# Changing a minibinder against glutaredoxin

The target is glutaredoxin, with this sequence: MPAIDIYTQPGCPYCIRAVRLLTQKGVPFNEINAPHGTPERAESTSRSGGRTTVPQIFIDNTPIGGCDDLMALERAGRLDTLLGKD

The minibinder starts as: MIKLRGHEFTEEKFYKMVNFAIALILRGEDEDTFMYLFYYENEDDYSQNKIEAGWELAKEILEILNQ

Predicted structure:
Amino acid sequence: MPAIDIYTQPGCPYCIRAVRLLTQKGVPFNEINAPHGTPERAESTSRSGGRTTVPQIFIDNTPIGGCDDLMALERAGRLDTLLGKD
Amino acid sequence: MIKLRGHEFTEEKFYKMVNFAIALILRGEDEDTFMYLFYYENEDDYSQNKIEAGWELAKEILEILNQ
Repeated sequence: MPAIDIYTQPGCPYCIRAVRLLTQKGVPFNEINAPHGTPERAESTSRSGGRTTVPQIFIDNTPIGGCDDLMALERAGRLDTLLGKD
Repeated sequence: MIKLRGHEFTEEKFYKMVNFAIALILRGEDEDTFMYLFYYENEDDYSQNKIEAGWELAKEILEILNQ
């Protein structure tokens, strides 16, 4: 099963949407609390190649992007394969 | 339509977003504040990527004006 990391922060509406989709898929994922000014936010920014917002999603250490990017994969019918559900 | 970093906006949505970002930067607010305040006022009209693009443009505009 792929390693899935998602960086979030409390009250972030895009984070809520992204976490909800991953939860609906029924796959295990690692939610990392990354409020502004924390080492976890700096880690998210570094791993994503400079994206400063949350959420940021990684599958097997490959940057997927944020909420929009995750939703686009789902709309294209490609997310299940990336999550190892095919 | 206006394109910014591969994202398309109507002129109305573009100027609303960028002017709001500029106002927040001038008040000393950060990108997370822009994302939350702008999102809740405009619900689902703007994506995370569009918000990022607008904030970066607002910063660039203000850098040019402060030369």

All structures and effects on binding described here are computed predictions, not laboratory measurements.

## Helices 2 and 3

Is it true that the D30N, Y36I variant and the starting design bind about equally?

No, the variant is predicted to bind better and becomes the template. The starting design cannot be placed reliably on the target. Now the binder's loop residue Asn30 rests against target His36, and Ile36 in helix 2 against target Gly11. Either change could be responsible.

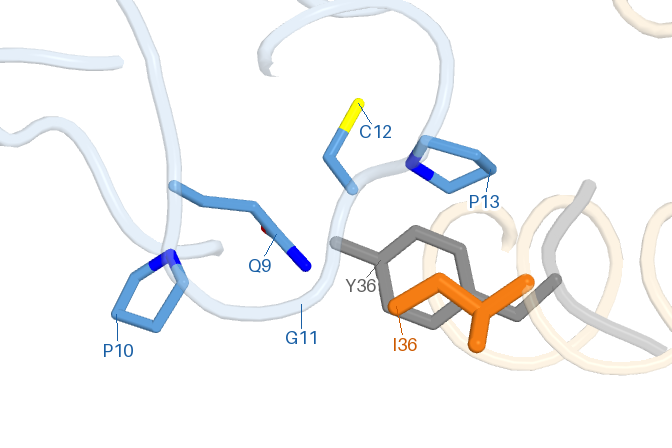
Y36I near target Gly11, Cys12 and Pro13, with the old side chain gray, the new one orange and target residues blue. Dashes in these pictures mark polar contacts in a single prediction; the text goes by what most predictions agree on, which may be fewer bonds.

How does N49D affect the bound state?

It is predicted to destabilise it, so the template stays. The binder's Asn49, in helix 3, hydrogen-bonds to target Arg51 and Asp68. Aspartate would bring negative charge beside Asp68, which may explain why the pose becomes uncertain.

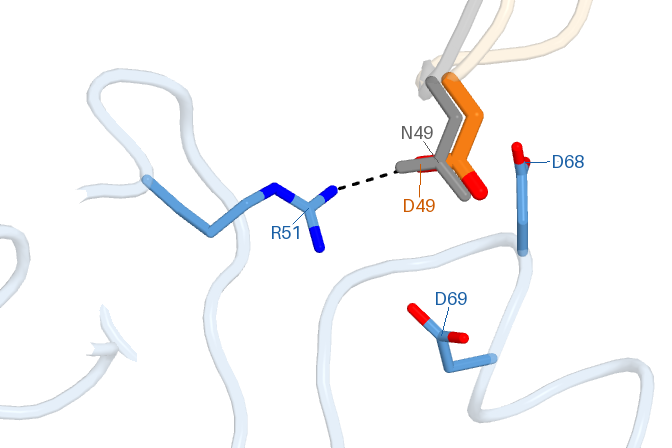
N49D with target Arg51, Asp68 and Asp69.

How do E31D and N49F alter the interaction?

They diminish it in the prediction and are dropped. The binder's Glu31, in helix 2, hydrogen-bonds to target Thr52 and leans on Thr53. Aspartate has less reach, and phenylalanine cannot reproduce Asn49's side-chain hydrogen bonds. No dependable pose emerges, and either change could be the cause.

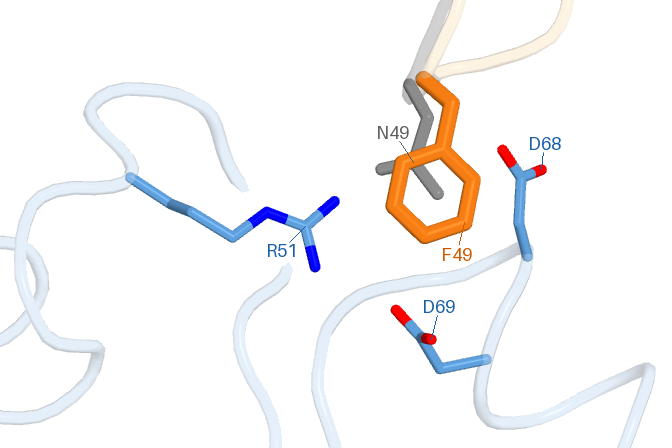
N49F with target Arg51, Asp68 and Asp69.

Is the Y39L, E52K variant a stronger binder than the template, or a weaker one?

It is predicted to be far weaker, with no settled pose, and is discarded. The binder's Tyr39, in helix 2, lies against target Pro13 and Tyr14. Its Glu52, in helix 3, forms a salt bridge with target Arg51 and hydrogen-bonds to Thr53 and the Thr52 backbone. Losing the ring and reversing the charge are both plausible costs.

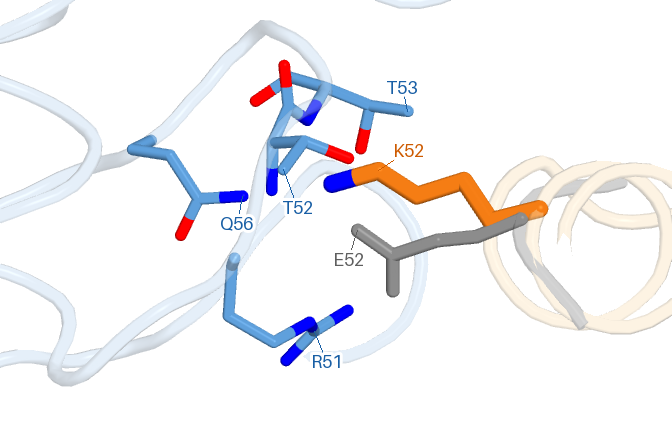
E52K laid onto the earlier design's pose, with target Arg51, Thr52, Thr53 and Gln56.

## Helix 3 and its surroundings

Do the D45E, K50E variant and the template bind about equally?

No, the variant is predicted to bind better, and both changes are kept. Neither loop position 45 nor helix position 50 touches the target steadily, before or after, so the effect seems indirect. Nearby, the binder's Gln48 gains contact with target Pro55, Asn49 a hydrogen bond to target Asp69, and Ile51 contact with target Tyr14.

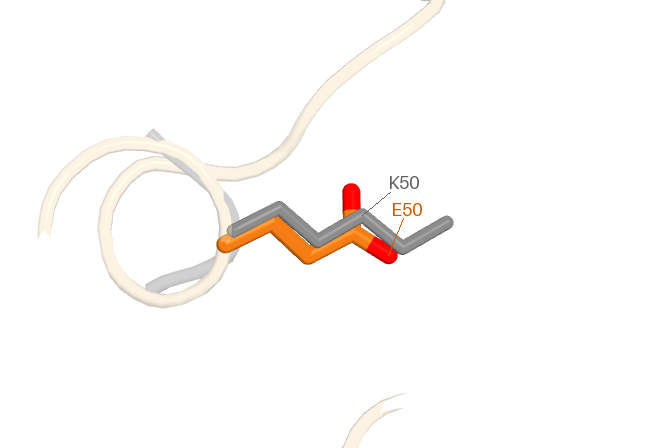
K50E, with no target residue close enough to draw.

What do E31S and N49W do to the bound state?

Its predicted stability is about unaltered, and the template stays. The binder's Ser31 gives up target Thr52 and Thr53 and only grazes His36 and Arg41. Trp49 loses the hydrogen bonds to target Arg51 and Asp68, but keeps one to Asp69 and spreads over Arg51, Gly65 and Gly66. Gains and losses may cancel.

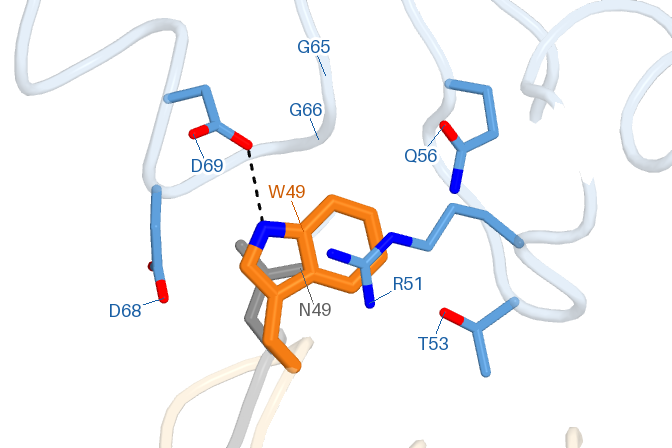
N49W with target Arg51, Gly65, Gly66, Asp68 and Asp69.

How does E52Q alter the interaction?

The predicted interaction is greatly diminished, the pose becomes unreliable, and the change is rejected. Glutamine keeps the size of the binder's Glu52 and can still hydrogen-bond, but cannot form its salt bridge with target Arg51. This suggests that the negative charge itself matters.

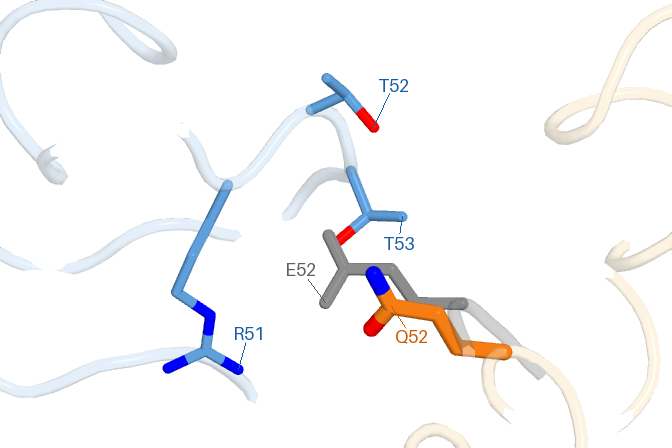
E52Q with target Arg51, Thr52 and Thr53.

Does I51S make a stronger binder or a weaker one?

It makes a far stronger one in the prediction, and this becomes the template. The binder's Ile51 presses on target Tyr14, whereas serine only brushes it. In helix 2, Ile36 gains contact with target Cys12 and Tyr40 with target Pro13, although the binder's Glu52 loses some contacts. The smaller residue may let the binder seat more comfortably around Tyr14.

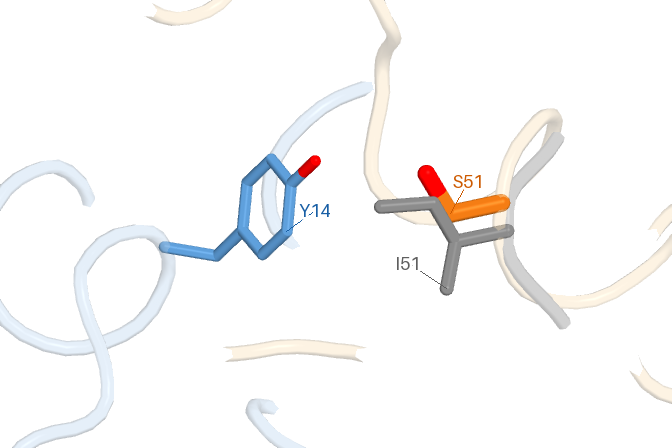
I51S beside target Tyr14.

## Around target Tyr14

Does the M35T variant bind about as well as the template?

No, it is predicted to bind far worse and is set aside. The binder's Met35, in helix 2, touches both target Tyr14 and Thr53, while threonine reaches only Tyr14. The binder also loses Gln48's contact with target Pro55 and Asn49's bond to target Asp69. Methionine's long, flexible chain appears to fill this space better.

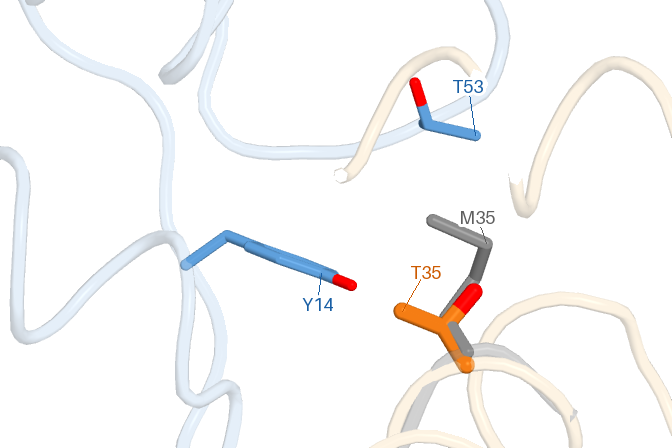
M35T with target Tyr14 and Thr53.

What is the impact of S47T on the bound state?

It is essentially unaltered in the prediction, so serine stays. Either residue in this binder loop hydrogen-bonds to target Asp68 and, through its backbone, to Tyr14. Threonine adds packing against Asp68, while the binder's Gln48 loses touch with target Pro55.

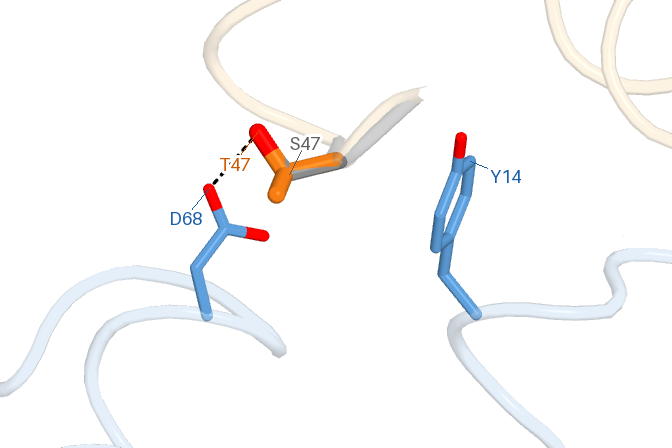
S47T with target Tyr14 and Asp68.

How do D44Y and Q48N alter the interaction?

They greatly diminish it in the prediction, leaving no trustworthy pose, and are dropped. The binder's loop residue Asp44 only skims target Arg17. Gln48, in helix 3, lies against target Tyr14 and hydrogen-bonds to Thr53 and the backbones of Val54, Pro55 and Cys67. The shorter asparagine may not reach these partners, though the bulky Tyr44 could also contribute.

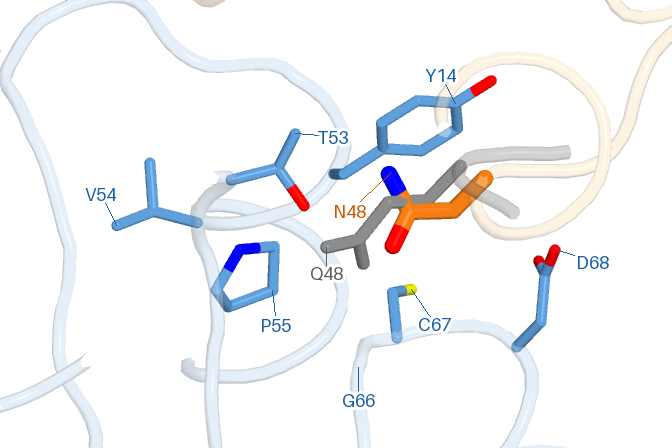
Q48N with target Tyr14, Thr53, Val54, Pro55 and Cys67.

Is the E31I, M35Y variant stronger or weaker than the template?

It is predicted to be far weaker and is not kept. The binder's Ile31 loses glutamate's hold on target Thr52 and Thr53. Tyr35 keeps methionine's partners and adds a hydrogen bond to the target's Val54 backbone, but the binder's Asp32 loses its salt bridge with target Arg41. The start of helix 2 seems to shift, through either change or both.

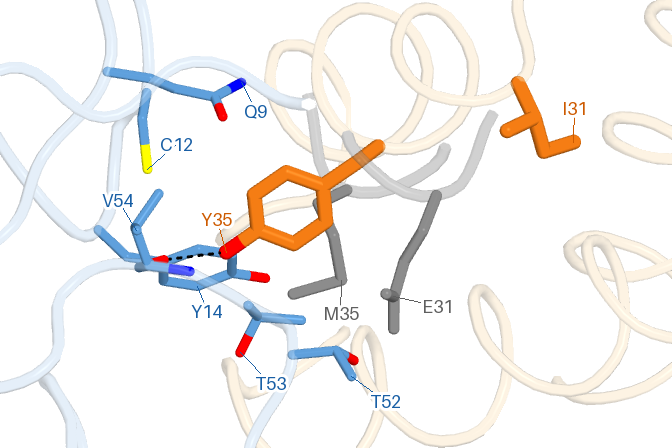
M35Y and E31I with target Tyr14, Thr52, Thr53 and Val54.

## The Arg51 and Pro13 sides of the target

Do the N49S, E52Q variant and the template bind about equally?

No, predicted binding is far worse, with no clear pose, and the template stays. Serine shortens the binder side chain that bonds to target Arg51, Asp68 and Asp69, while glutamine removes the salt bridge to Arg51. E52Q was very costly alone on an earlier template, so this says little about serine.

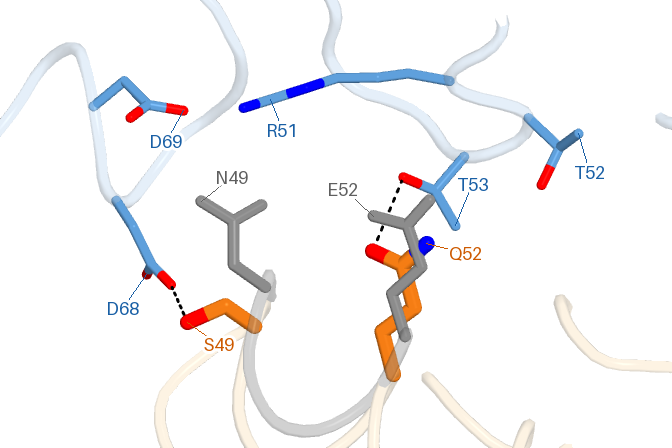
N49S and E52Q with target Arg51, Thr53, Asp68 and Asp69.

How do Y39F and E52P affect the bound state?

They are predicted to destabilise it severely and are discarded, the pose again being uncertain. Phenylalanine retains the ring that meets target Pro13 and Tyr14. Proline removes the charge facing target Arg51 and may distort the binder's helix 3, making it the likelier cause, though neither change is tested alone.

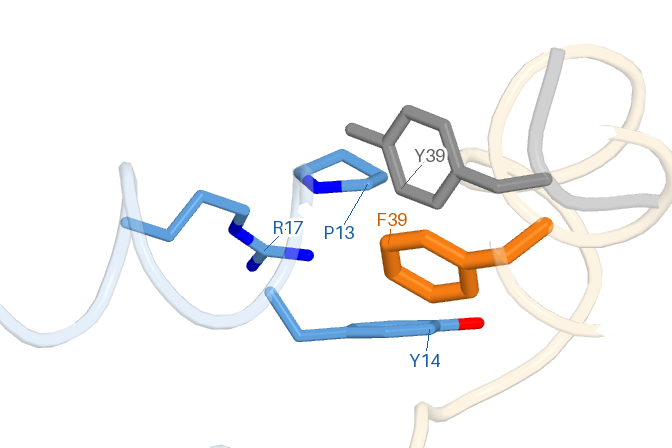
Y39F laid onto the earlier design's pose, with target Pro13, Tyr14 and Arg17.

How do I36T and Y39M alter the interaction?

The predicted interaction is greatly diminished, so neither is kept. The binder's Ile36 covers target Gly11 and Cys12, whereas the smaller, polar threonine makes no lasting contact. Met39 holds target Tyr14, adding a backbone hydrogen bond, but gives up Pro13. Together they probably leave this target loop less well covered.

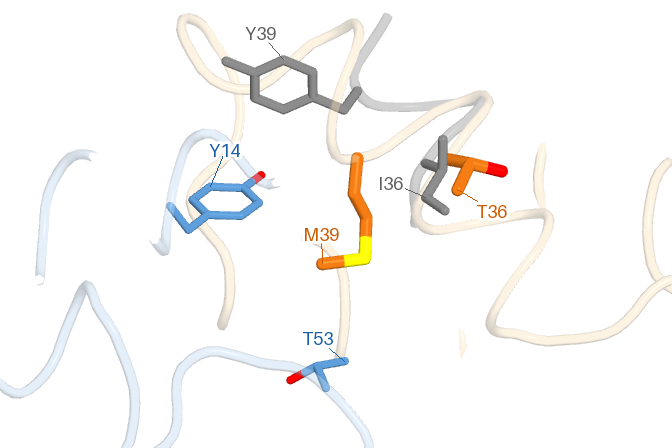
Y39M and I36T, with the old binder laid onto the new pose, beside target Tyr14 and Thr53.

Do Q48H and E52Q give a stronger binder or a weaker one?

The prediction is far weaker, with no credible pose, and the template stays. Histidine's rigid ring may not reproduce the hydrogen bonds from the binder's Gln48 to the target backbone. However, losing the charge that faces target Arg51 could explain the outcome by itself.

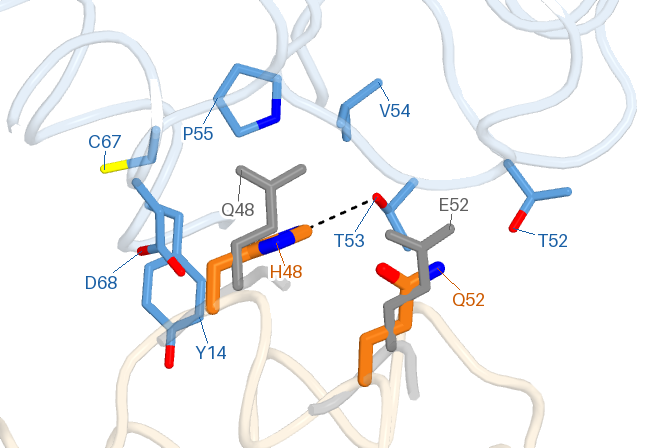
Q48H and E52Q with target Tyr14, Thr53, Val54, Pro55 and Cys67.

Does the D44G, N49R variant bind about as well as the template?

No, it is predicted to bind better, and both changes are kept. The binder's Gly44 gives up a faint contact with target Arg17. Arg49 replaces asparagine's hydrogen bonds with salt bridges to target Asp68 and Asp69, despite lying near the like-charged Arg51. The binder's Ser51 also gains a hydrogen bond to target Tyr14, while Ser47 and Gln48 lose theirs to Asp68. Charge pairing is a plausible reason for the gain, though glycine may contribute.

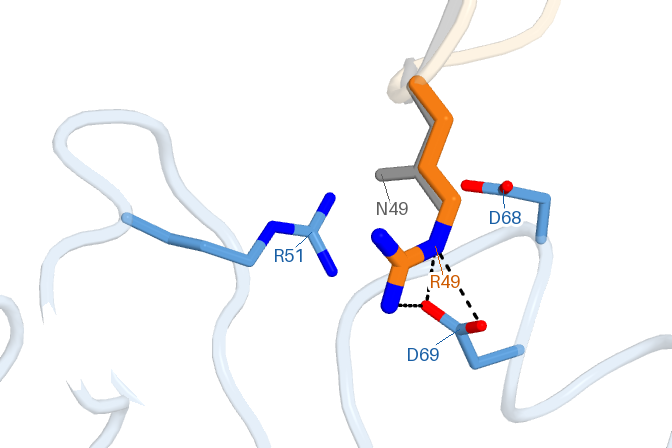
N49R with target Arg51, Asp68 and Asp69.

## The whole interface

The best design carries D30N, Y36I, D44G, D45E, N49R, K50E and I51S. It is predicted to bind far better than the start, with a confidently modelled interface.

Its sequence is: MIKLRGHEFTEEKFYKMVNFAIALILRGENEDTFMILFYYENEGEYSQRESEAGWELAKEILEILNQ

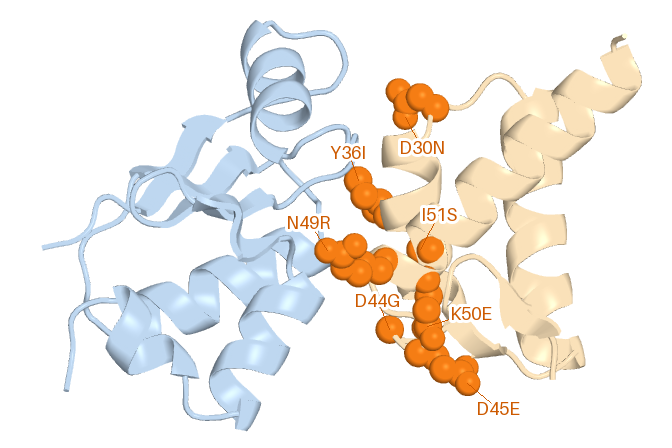
The final complex, with the target pale blue, the binder pale orange and side chains that differ from the start as orange spheres.

The predictions favor nonpolar cover from helix 2 over the target's Gly11 to Tyr14 loop: flexible methionine at binder position 35, isoleucine at 36 and an aromatic ring at 39. Beside these, the binder's Glu31 and Asp32 hold target Thr52 and Arg41 respectively.

In the binder's helix 3, they favor Gln48 reaching the target backbone, a small serine at 51 beside target Tyr14, and above all a negative Glu52 opposite target Arg51. Position 49 appears to suit a hydrogen-bond donor or positive charge facing target Asp68 and Asp69, while 47 accepts serine or threonine.

The clearest things to avoid in the binder, by these predictions, are neutralising Glu52, placing aspartate at 49, shortening Met35 to threonine and keeping bulky isoleucine at 51. Replacing Ile36, Tyr39 or Gln48 also looks risky, though that evidence comes only from paired changes.